# Reading a Nanobody Interface on a WYL Domain-Containing Protein

The target is a WYL domain-containing protein from Sphingomonadales, possibly one domain of it. The binder is a nanobody of 115 residues.

Target sequence: MQHNSPTIADLGQTLAQAIRNKQMVQAVYNAVPMDLAPHQIFVRNDALYVSAFNPQKKRREDESPALGHFKIAGLTNLHLTQDQFAPLPEEGRRLPRESDQLIFAID

Starting nanobody: QVQLVESGGGLVQAGGSLRLSCAASGFTVSTYNMYWYRQAPGKEREWVAAILSIDGSTEYADSVKGRFTISRDNAKNTVYLQMNSLKPEDTAVYYCYVFHNRSYWGQGTQVTVSA

A model of the two together, with the target as the first chain:
Amino acid sequence: MQHNSPTIADLGQTLAQAIRNKQMVQAVYNAVPMDLAPHQIFVRNDALYVSAFNPQKKRREDESPALGHFKIAGLTNLHLTQDQFAPLPEEGRRLPRESDQLIFAID
Amino acid sequence: QVQLVESGGGLVQAGGSLRLSCAASGFTVSTYNMYWYRQAPGKEREWVAAILSIDGSTEYADSVKGRFTISRDNAKNTVYLQMNSLKPEDTAVYYCYVFHNRSYWGQGTQVTVSA
């Protein structure tokens, strides 16, 4: 039986669904398992990225939450969870570079 | 209400072993990724091990591979960290973590490894 690894398009569809429904995802990135709250999909240098909040990232109590930027091709074991998230405030969602091209974003 | 309670820490000589427990309530441990982190004095908290909800597979930080084993007992709703061949650099407060609608951290359990 031929098994199928997810394509970049498959990963993008899973993340788009998560963004649309405000669902948490789980994945492994650079050999580190994490929970992610995806907010935006964008293109940088012809590669797809997702902007996502990682609640496990170390932050001071007084530090504003910020989105990480993950190359979609680097996500493995990506799947939706049953948990939802509240999106970060809009001021925290600005793309890092003028040349980044937004593809899909949380309402 | 989600709660995580770690236990099993203590003082142990280098080369020794300890088993940490994380008793969970308010959710089912098998349906969420469960993580162990640690924080040594003067250092940032670092990830140690995880057991994944999707298939029960385990992941480890390079510094503990081959020495530490994460496991769970679903009947007791408890996650364990078996720590073998302990080194002084393993000295830290060890924390259990889960994301269930928000982050939950346990209060931590101190592990001290003496030469």

Both chains are numbered sequentially from their first residue, so nanobody numbers may differ from standard antibody schemes.

The structures and the outcomes below are all computed from predicted complexes judged at the interface; none is measured.

The starting nanobody is modelled against a target strand containing Val32, Pro33, Met34 and Asp35, with Gln26 on a strand nearby. Target loops add Met24, Pro55, Gln56, Lys58, His79 and Asp83. The site therefore mixes nonpolar patches with polar and acidic spots. In each trial, substitutions are made in the parent, the best design so far. A variant that outperforms the parent replaces it; otherwise the parent stays.

## Trial 1

What happens when p.Thr58Arg in CDR2 is combined with p.Phe99Leu and p.His100Asp in CDR3?

Prediction: The trio is strongly deleterious. In the parent, Phe99 lies against target Met24, Asp35 and Pro55, His100 grazes target Asp83, and Thr58 has no steady contact. The variant has no reliable pose, so its new contacts cannot be read. One inference is that Asp100 brings a negative charge near the like-charged target Asp83.

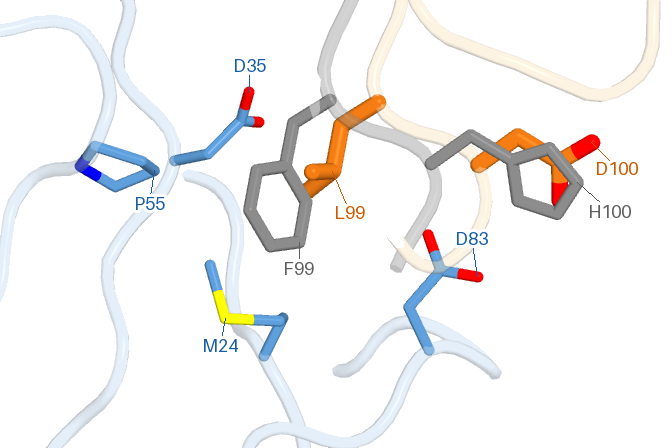
Close-up of p.Phe99Leu and p.His100Asp with target Met24, Asp35, Pro55 and Asp83; old side chains are gray, new ones orange and target residues blue. Throughout, dashed lines are the polar contacts of just the one model drawn; the text follows the consensus of the predictions, so the two can differ.

## Trial 2

How does the parent respond to p.Tyr35Gln in CDR1, p.Ser53Asn in CDR2 and p.Tyr97Val in CDR3?

Prediction: The variant underperforms in silico by a wide margin. The parent's Tyr35 contacts target Pro33, Met34 and Gln56 and hydrogen-bonds to target Asp35 and Gln56. Ser53 hydrogen-bonds to target Gln26, while Tyr97 rests on target Gln56. No trustworthy placement emerges for the replacements. Losing two aromatic rings from this surface may contribute.

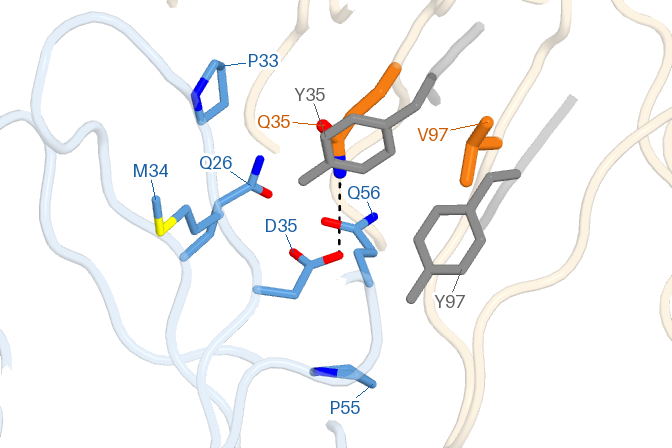
Close-up of p.Tyr35Gln and p.Tyr97Val with target Gln26, Pro33, Met34, Asp35, Pro55 and Gln56.

## Trial 3

What is the effect of p.Tyr32Phe and p.Tyr35Ile in CDR1 together with p.Glu59Asp in CDR2?

Prediction: Together they are highly deleterious. Tyr32 touches and hydrogen-bonds to target Asp83, Tyr35 has the contacts described in Trial 2, and Glu59 sits against target Pro33. The variant's binding pose is too uncertain to interpret. A plausible factor is that neither Phe32 nor Ile35 has a side chain able to hydrogen-bond.

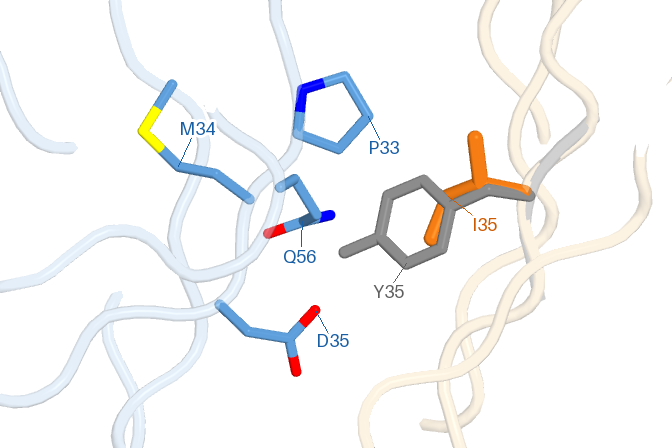
Close-up of p.Tyr35Ile, laid onto the parent's pose, with target Pro33, Met34, Asp35 and Gln56.

## Trial 4

What does p.His100Ser in CDR3 do on its own?

Prediction: It is deleterious, though less drastically than the sets above. Both His100 and Ser100 only graze target Asp83. Nearby, framework Tyr37 gains contact with target Gln56 as Tyr35 loses it. These changes roughly offset each other, so the contacts do not explain the result.

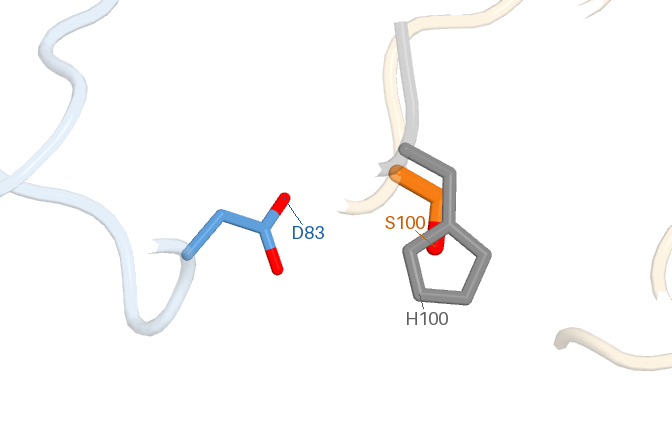
Close-up of p.His100Ser with target Asp83.

## Trial 5

What follows from p.Glu59Met in CDR2?

Prediction: It is beneficial, and Met59 enters the parent. Glu59 touches only target Pro33, whereas Met59 reaches target Val28, Ala31 and Pro33. The likely reason is that an uncharged, nonpolar side chain suits this nonpolar patch better than a charged one.

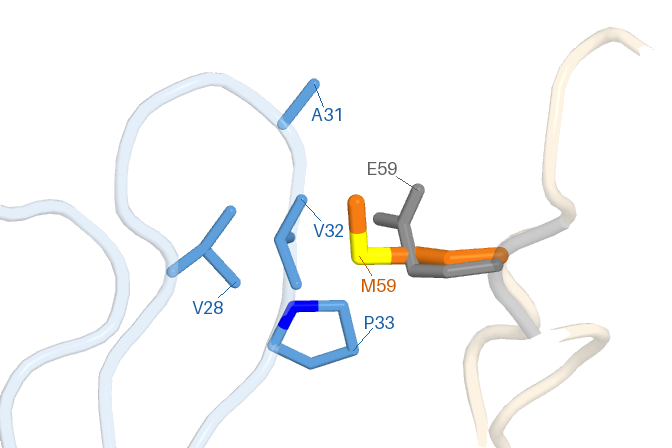
Close-up of p.Glu59Met with target Val28, Ala31, Val32 and Pro33.

## Trial 6

How do p.Tyr35Ser in CDR1, p.Leu52Tyr in CDR2 and p.Ser103Tyr in CDR3 perform together?

Prediction: The combination is strongly deleterious. In the parent, Tyr35 contacts target Pro33, Met34 and Gln56 and hydrogen-bonds to target Asp35. Leu52 also meets target Pro33, and Ser103 skims target Pro55. The model does not settle on a dependable pose for the variant. Ser35 is probably too small to replace Tyr35's broad contact.

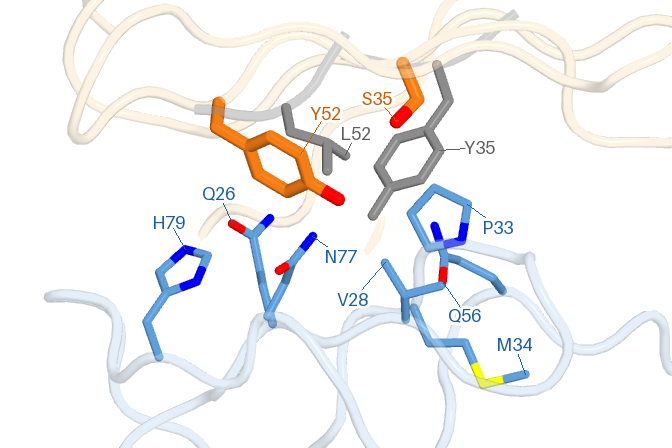
Close-up of p.Leu52Tyr and p.Tyr35Ser with target Gln26, Val28, Pro33, Met34, Gln56, Asn77 and His79.

## Trial 7

What do p.Asn33His in CDR1, p.Ser53Ala in CDR2 and p.His100Tyr in CDR3 do to the parent?

Prediction: They make it far worse in silico. Asn33 lies on target Gln26, Ser53 hydrogen-bonds to that same residue, and His100 now hydrogen-bonds to target Asp83. The variant's contacts remain unresolved. Ala53 has no polar side-chain group to replace the bond to Gln26, which may matter, but the three effects cannot be separated.

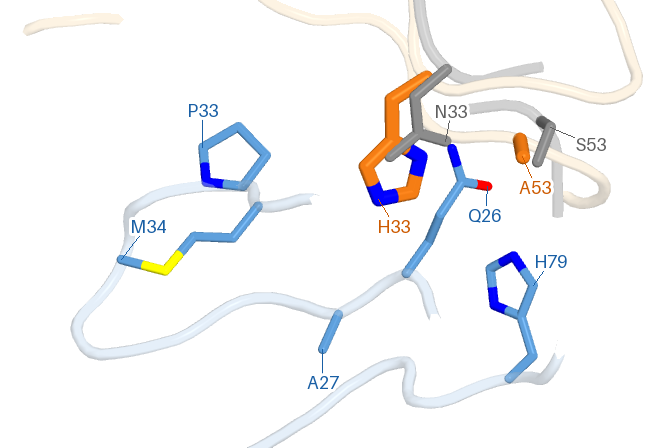
Close-up of p.Asn33His and p.Ser53Ala with target Gln26, Ala27, Pro33, Met34 and His79.

## Trial 8

What is the joint effect of p.Tyr32Arg in CDR1, p.Ile54Leu in CDR2 and p.Phe99Tyr in CDR3?

Prediction: The trio is beneficial, and all three substitutions join the parent. Arg32 stays against target Asp83 and exchanges Tyr32's hydrogen bond for a salt bridge. Leu54 keeps Ile54's contact with target His79. Tyr99 retains Phe99's contacts with target Met24, Asp35 and Pro55, adds Asp83, and hydrogen-bonds to the backbone of target Gln84. Asn101 gains a bond to that backbone too, while His100 loses its bond to Asp83. The new polar and charged links plausibly help, but no single substitution can claim the gain.

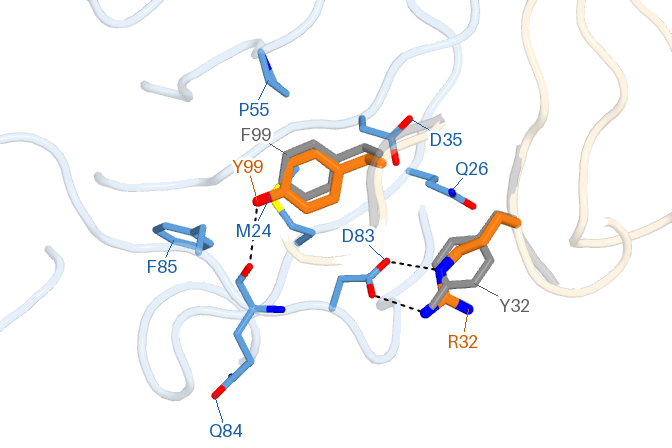
Close-up of p.Phe99Tyr and p.Tyr32Arg with target Met24, Gln26, Asp35, Pro55, Asp83, Gln84 and Phe85.

## Trial 9

What does p.Tyr99Leu in CDR3 do by itself?

Prediction: It is severely deleterious. Leu99 keeps contact with target Met24 and Asp35 but loses Pro55, Asp83 and the hydrogen bond to Gln84's backbone. Elsewhere, Asn33 leaves target Gln26, and Asn101 loses both its contact with Asp83 and its bond to Gln84's backbone. Leucine has neither an aromatic ring nor a polar group, which probably explains part of the loss.

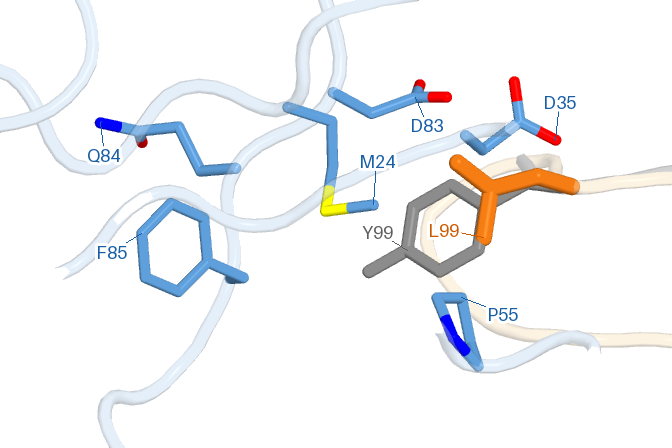
Close-up of p.Tyr99Leu with target Met24, Asp35, Pro55, Asp83, Gln84 and Phe85.

## Trial 10

What results from p.Asn33Ser in CDR1 with p.His100Ser and p.Arg102Lys in CDR3?

Prediction: This set outperforms the parent in silico, so all three substitutions are carried forward. The contacts do not show why: Ser33 merely brushes target Gln26, where Asn33 had fuller contact; position 100 still grazes target Asp83; and position 102 has no steady contact before or after. p.His100Ser is deleterious alone in Trial 4, but that parent is different, and here its own contribution is unknown.

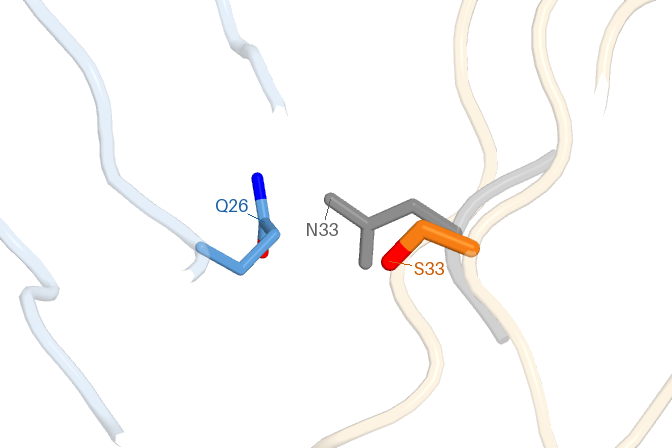
Close-up of p.Asn33Ser with target Gln26.

## Trial 11

How does p.Ser33Leu in CDR1 fare?

Prediction: It is strongly deleterious, even though Leu33 makes fuller contact with target Gln26. Tyr35 gains hydrogen bonds to target Gln56 and the backbone of Asp35 but no longer rests on Asp35. Tyr37 trades its hydrogen bond with Gln56 for packing, and Leu54 separates from target His79. A nonpolar side chain may suit polar Gln26 poorly, yet these mixed changes do not account for so large a drop.

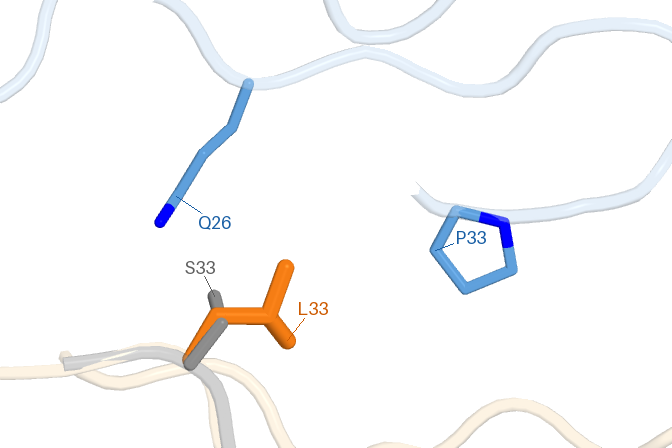
Close-up of p.Ser33Leu with target Gln26 and Pro33.

## Trial 12

What do p.Arg32Tyr in CDR1, p.Met59Glu in CDR2 and p.Asn101Gly in CDR3 do together?

Prediction: They are highly deleterious. Arg32 contacts and hydrogen-bonds to target Gln82 and forms a salt bridge with target Asp83; Tyr32 keeps only contact with Asp83. Met59 rests on target Val28 and Pro33, but Glu59 just skims Pro33. Gly101 preserves the backbone hydrogen bond to Asp83 but loses Asn101's packing there and its side-chain bond to Gln84's backbone. Tyr99's bond to Gln84 also disappears, while Leu52 gains contact with target Gln26. Losing the opposite-charge pairing may be costly, although the shares cannot be divided.

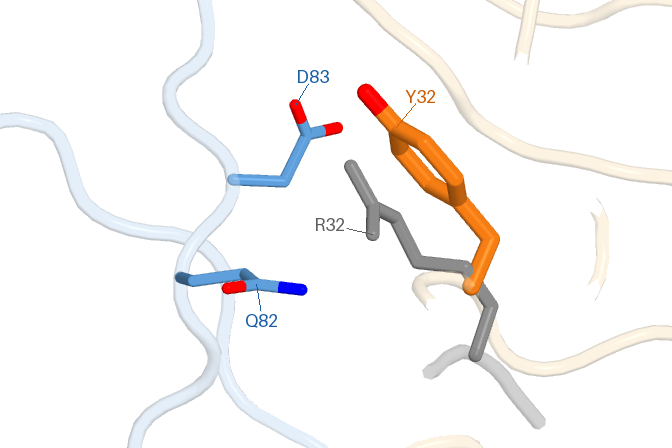
Close-up of p.Arg32Tyr with target Gln82 and Asp83.

## Trial 13

What is the outcome of p.Tyr35Phe in CDR1 with p.Asn101Leu and p.Ser103Thr in CDR3?

Prediction: The variant falls far below the parent. Tyr35 contacts target Pro33, Met34, Asp35 and Gln56 and hydrogen-bonds to Asp35. Asn101 bonds to target Asp83 and Gln84, and Ser103 grazes target Pro55. The replacements cannot be placed with confidence. Phe35 retains a ring but cannot hydrogen-bond through its side chain, a possible contributor.

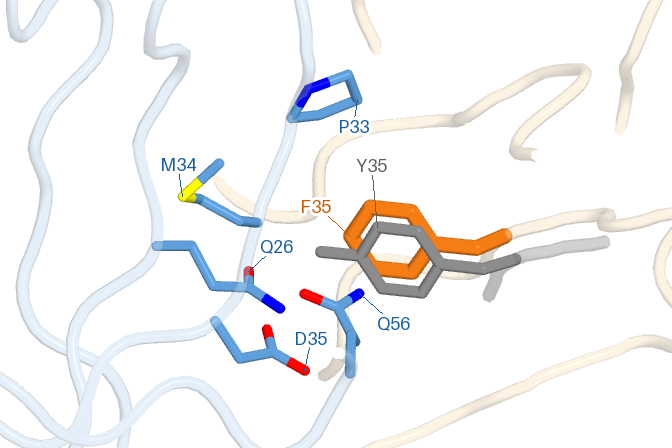
Close-up of p.Tyr35Phe with target Gln26, Pro33, Met34, Asp35 and Gln56.

## Trial 14

How does the parent tolerate p.Leu54Lys in CDR2 alongside p.Tyr99His and p.Ser100Pro in CDR3?

Prediction: Poorly: the set is strongly deleterious. It replaces Leu54 at target His79, Tyr99 at target Met24, Asp35, Pro55, Asp83 and Gln84, and Ser100 beside Asp83. The variant yields no pose firm enough to compare. His99 is smaller than Tyr99 and may cover less of this surface.

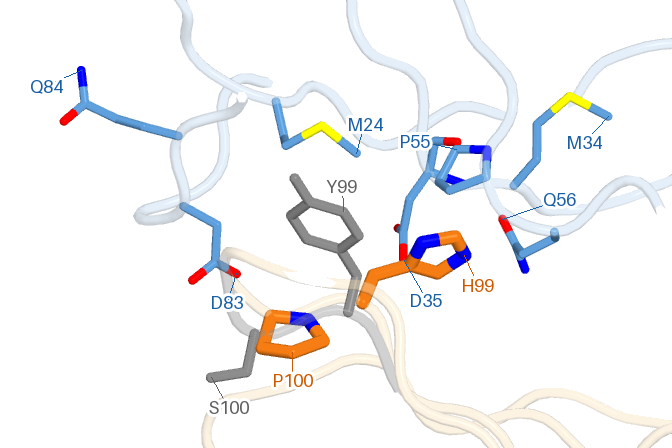
Close-up of p.Tyr99His and p.Ser100Pro, laid onto the parent's pose, with target Met24, Met34, Asp35, Pro55, Gln56, Asp83 and Gln84.

## Trial 15

What happens with p.Ser33Asn and p.Tyr35Leu in CDR1 plus p.Tyr99Asn in CDR3?

Prediction: The trio is severely deleterious. Ser33 has only slight contact with target Gln26, whereas Tyr35 and Tyr99 hold the broad contacts already described. How the variant would sit on the target is unclear. Removing two aromatic side chains at once is a reasonable, though unisolated, explanation.

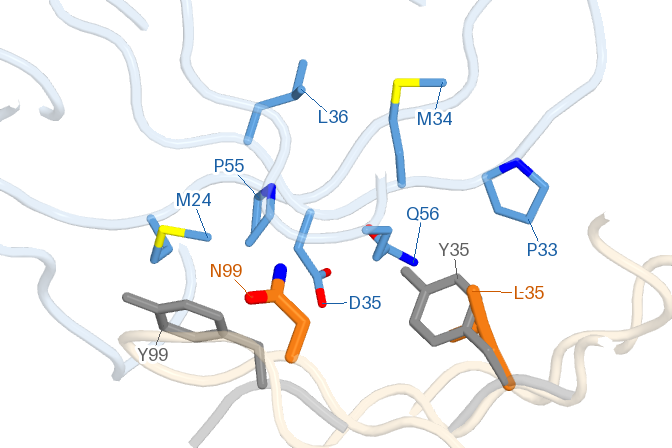
Close-up of p.Tyr99Asn and p.Tyr35Leu, laid onto the parent's pose, with target Met24, Pro33, Met34, Asp35, Leu36, Pro55 and Gln56.

## Trial 16

What does p.Tyr99Pro in CDR3 do alone?

Prediction: It is strongly deleterious. Tyr99 joins target Met24, Asp35, Pro55 and Asp83 and hydrogen-bonds to Gln84's backbone. With Pro99, the modelled pose is no longer dependable. Proline provides neither an aromatic ring nor a hydrogen-bonding side chain, which fits the loss.

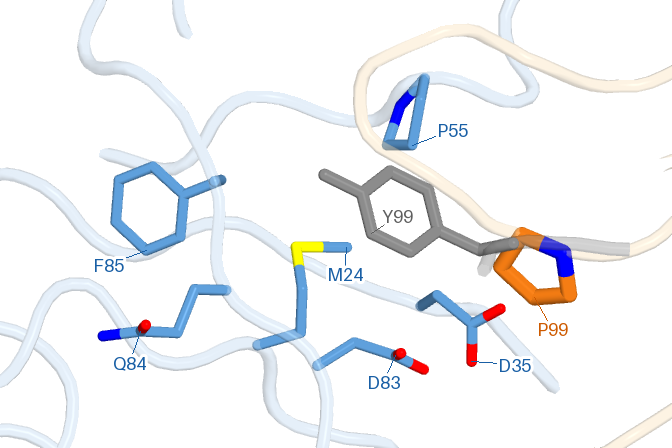
Close-up of p.Tyr99Pro, laid onto the parent's pose, with target Met24, Asp35, Pro55, Asp83, Gln84 and Phe85.

## The best design

The best design overall is the parent established in Trial 10. It is predicted to be far better than the starting nanobody, with a confidently modelled interface.

Best nanobody: QVQLVESGGGLVQAGGSLRLSCAASGFTVSTRSMYWYRQAPGKEREWVAAILSLDGSTMYADSVKGRFTISRDNAKNTVYLQMNSLKPEDTAVYYCYVYSNKSYWGQGTQVTVSA

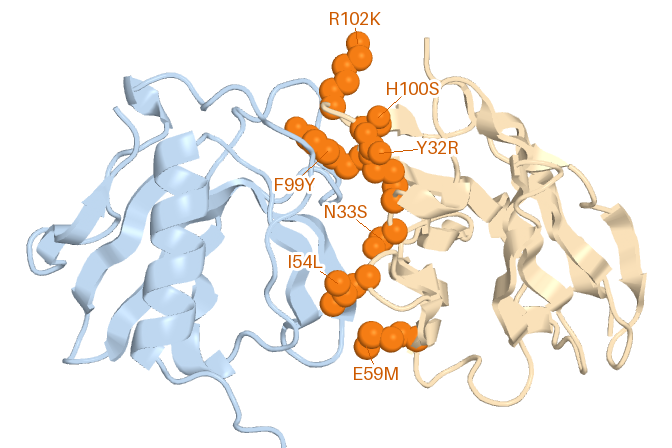
The whole complex, with the target pale blue, the nanobody pale orange, and side chains that differ from the start shown as orange spheres.

## What this target wants from a binder

The predictions favor an aromatic, hydrogen-bonding side chain at nanobody position 99, facing target Met24, Asp35, Pro55, Asp83 and Gln84. Tyrosine serves in the best design; leucine and proline each fail there alone. Tyrosine is also favored at position 35, against target Pro33, Met34, Asp35 and Gln56. Every replacement tried there does much worse, though always in company.

At position 59, a nonpolar side chain suits target Val28 and Pro33, and methionine's advantage over glutamate is isolated. Arginine at position 32 suits acidic Asp83, and asparagine at 101 links to Asp83 and Gln84, but the evidence for both comes from combinations. Leucine at 54 meets His79, again without an isolated test.

Near Gln26, the predictions favor small, polar serine at position 33 and warn against leucine. Position 100 depends on context: serine is unfavorable alone in the starting design yet present in the best one. Aspartate there, near Asp83, appears only in a failed combination, so avoiding it is a sensible caution rather than an established rule.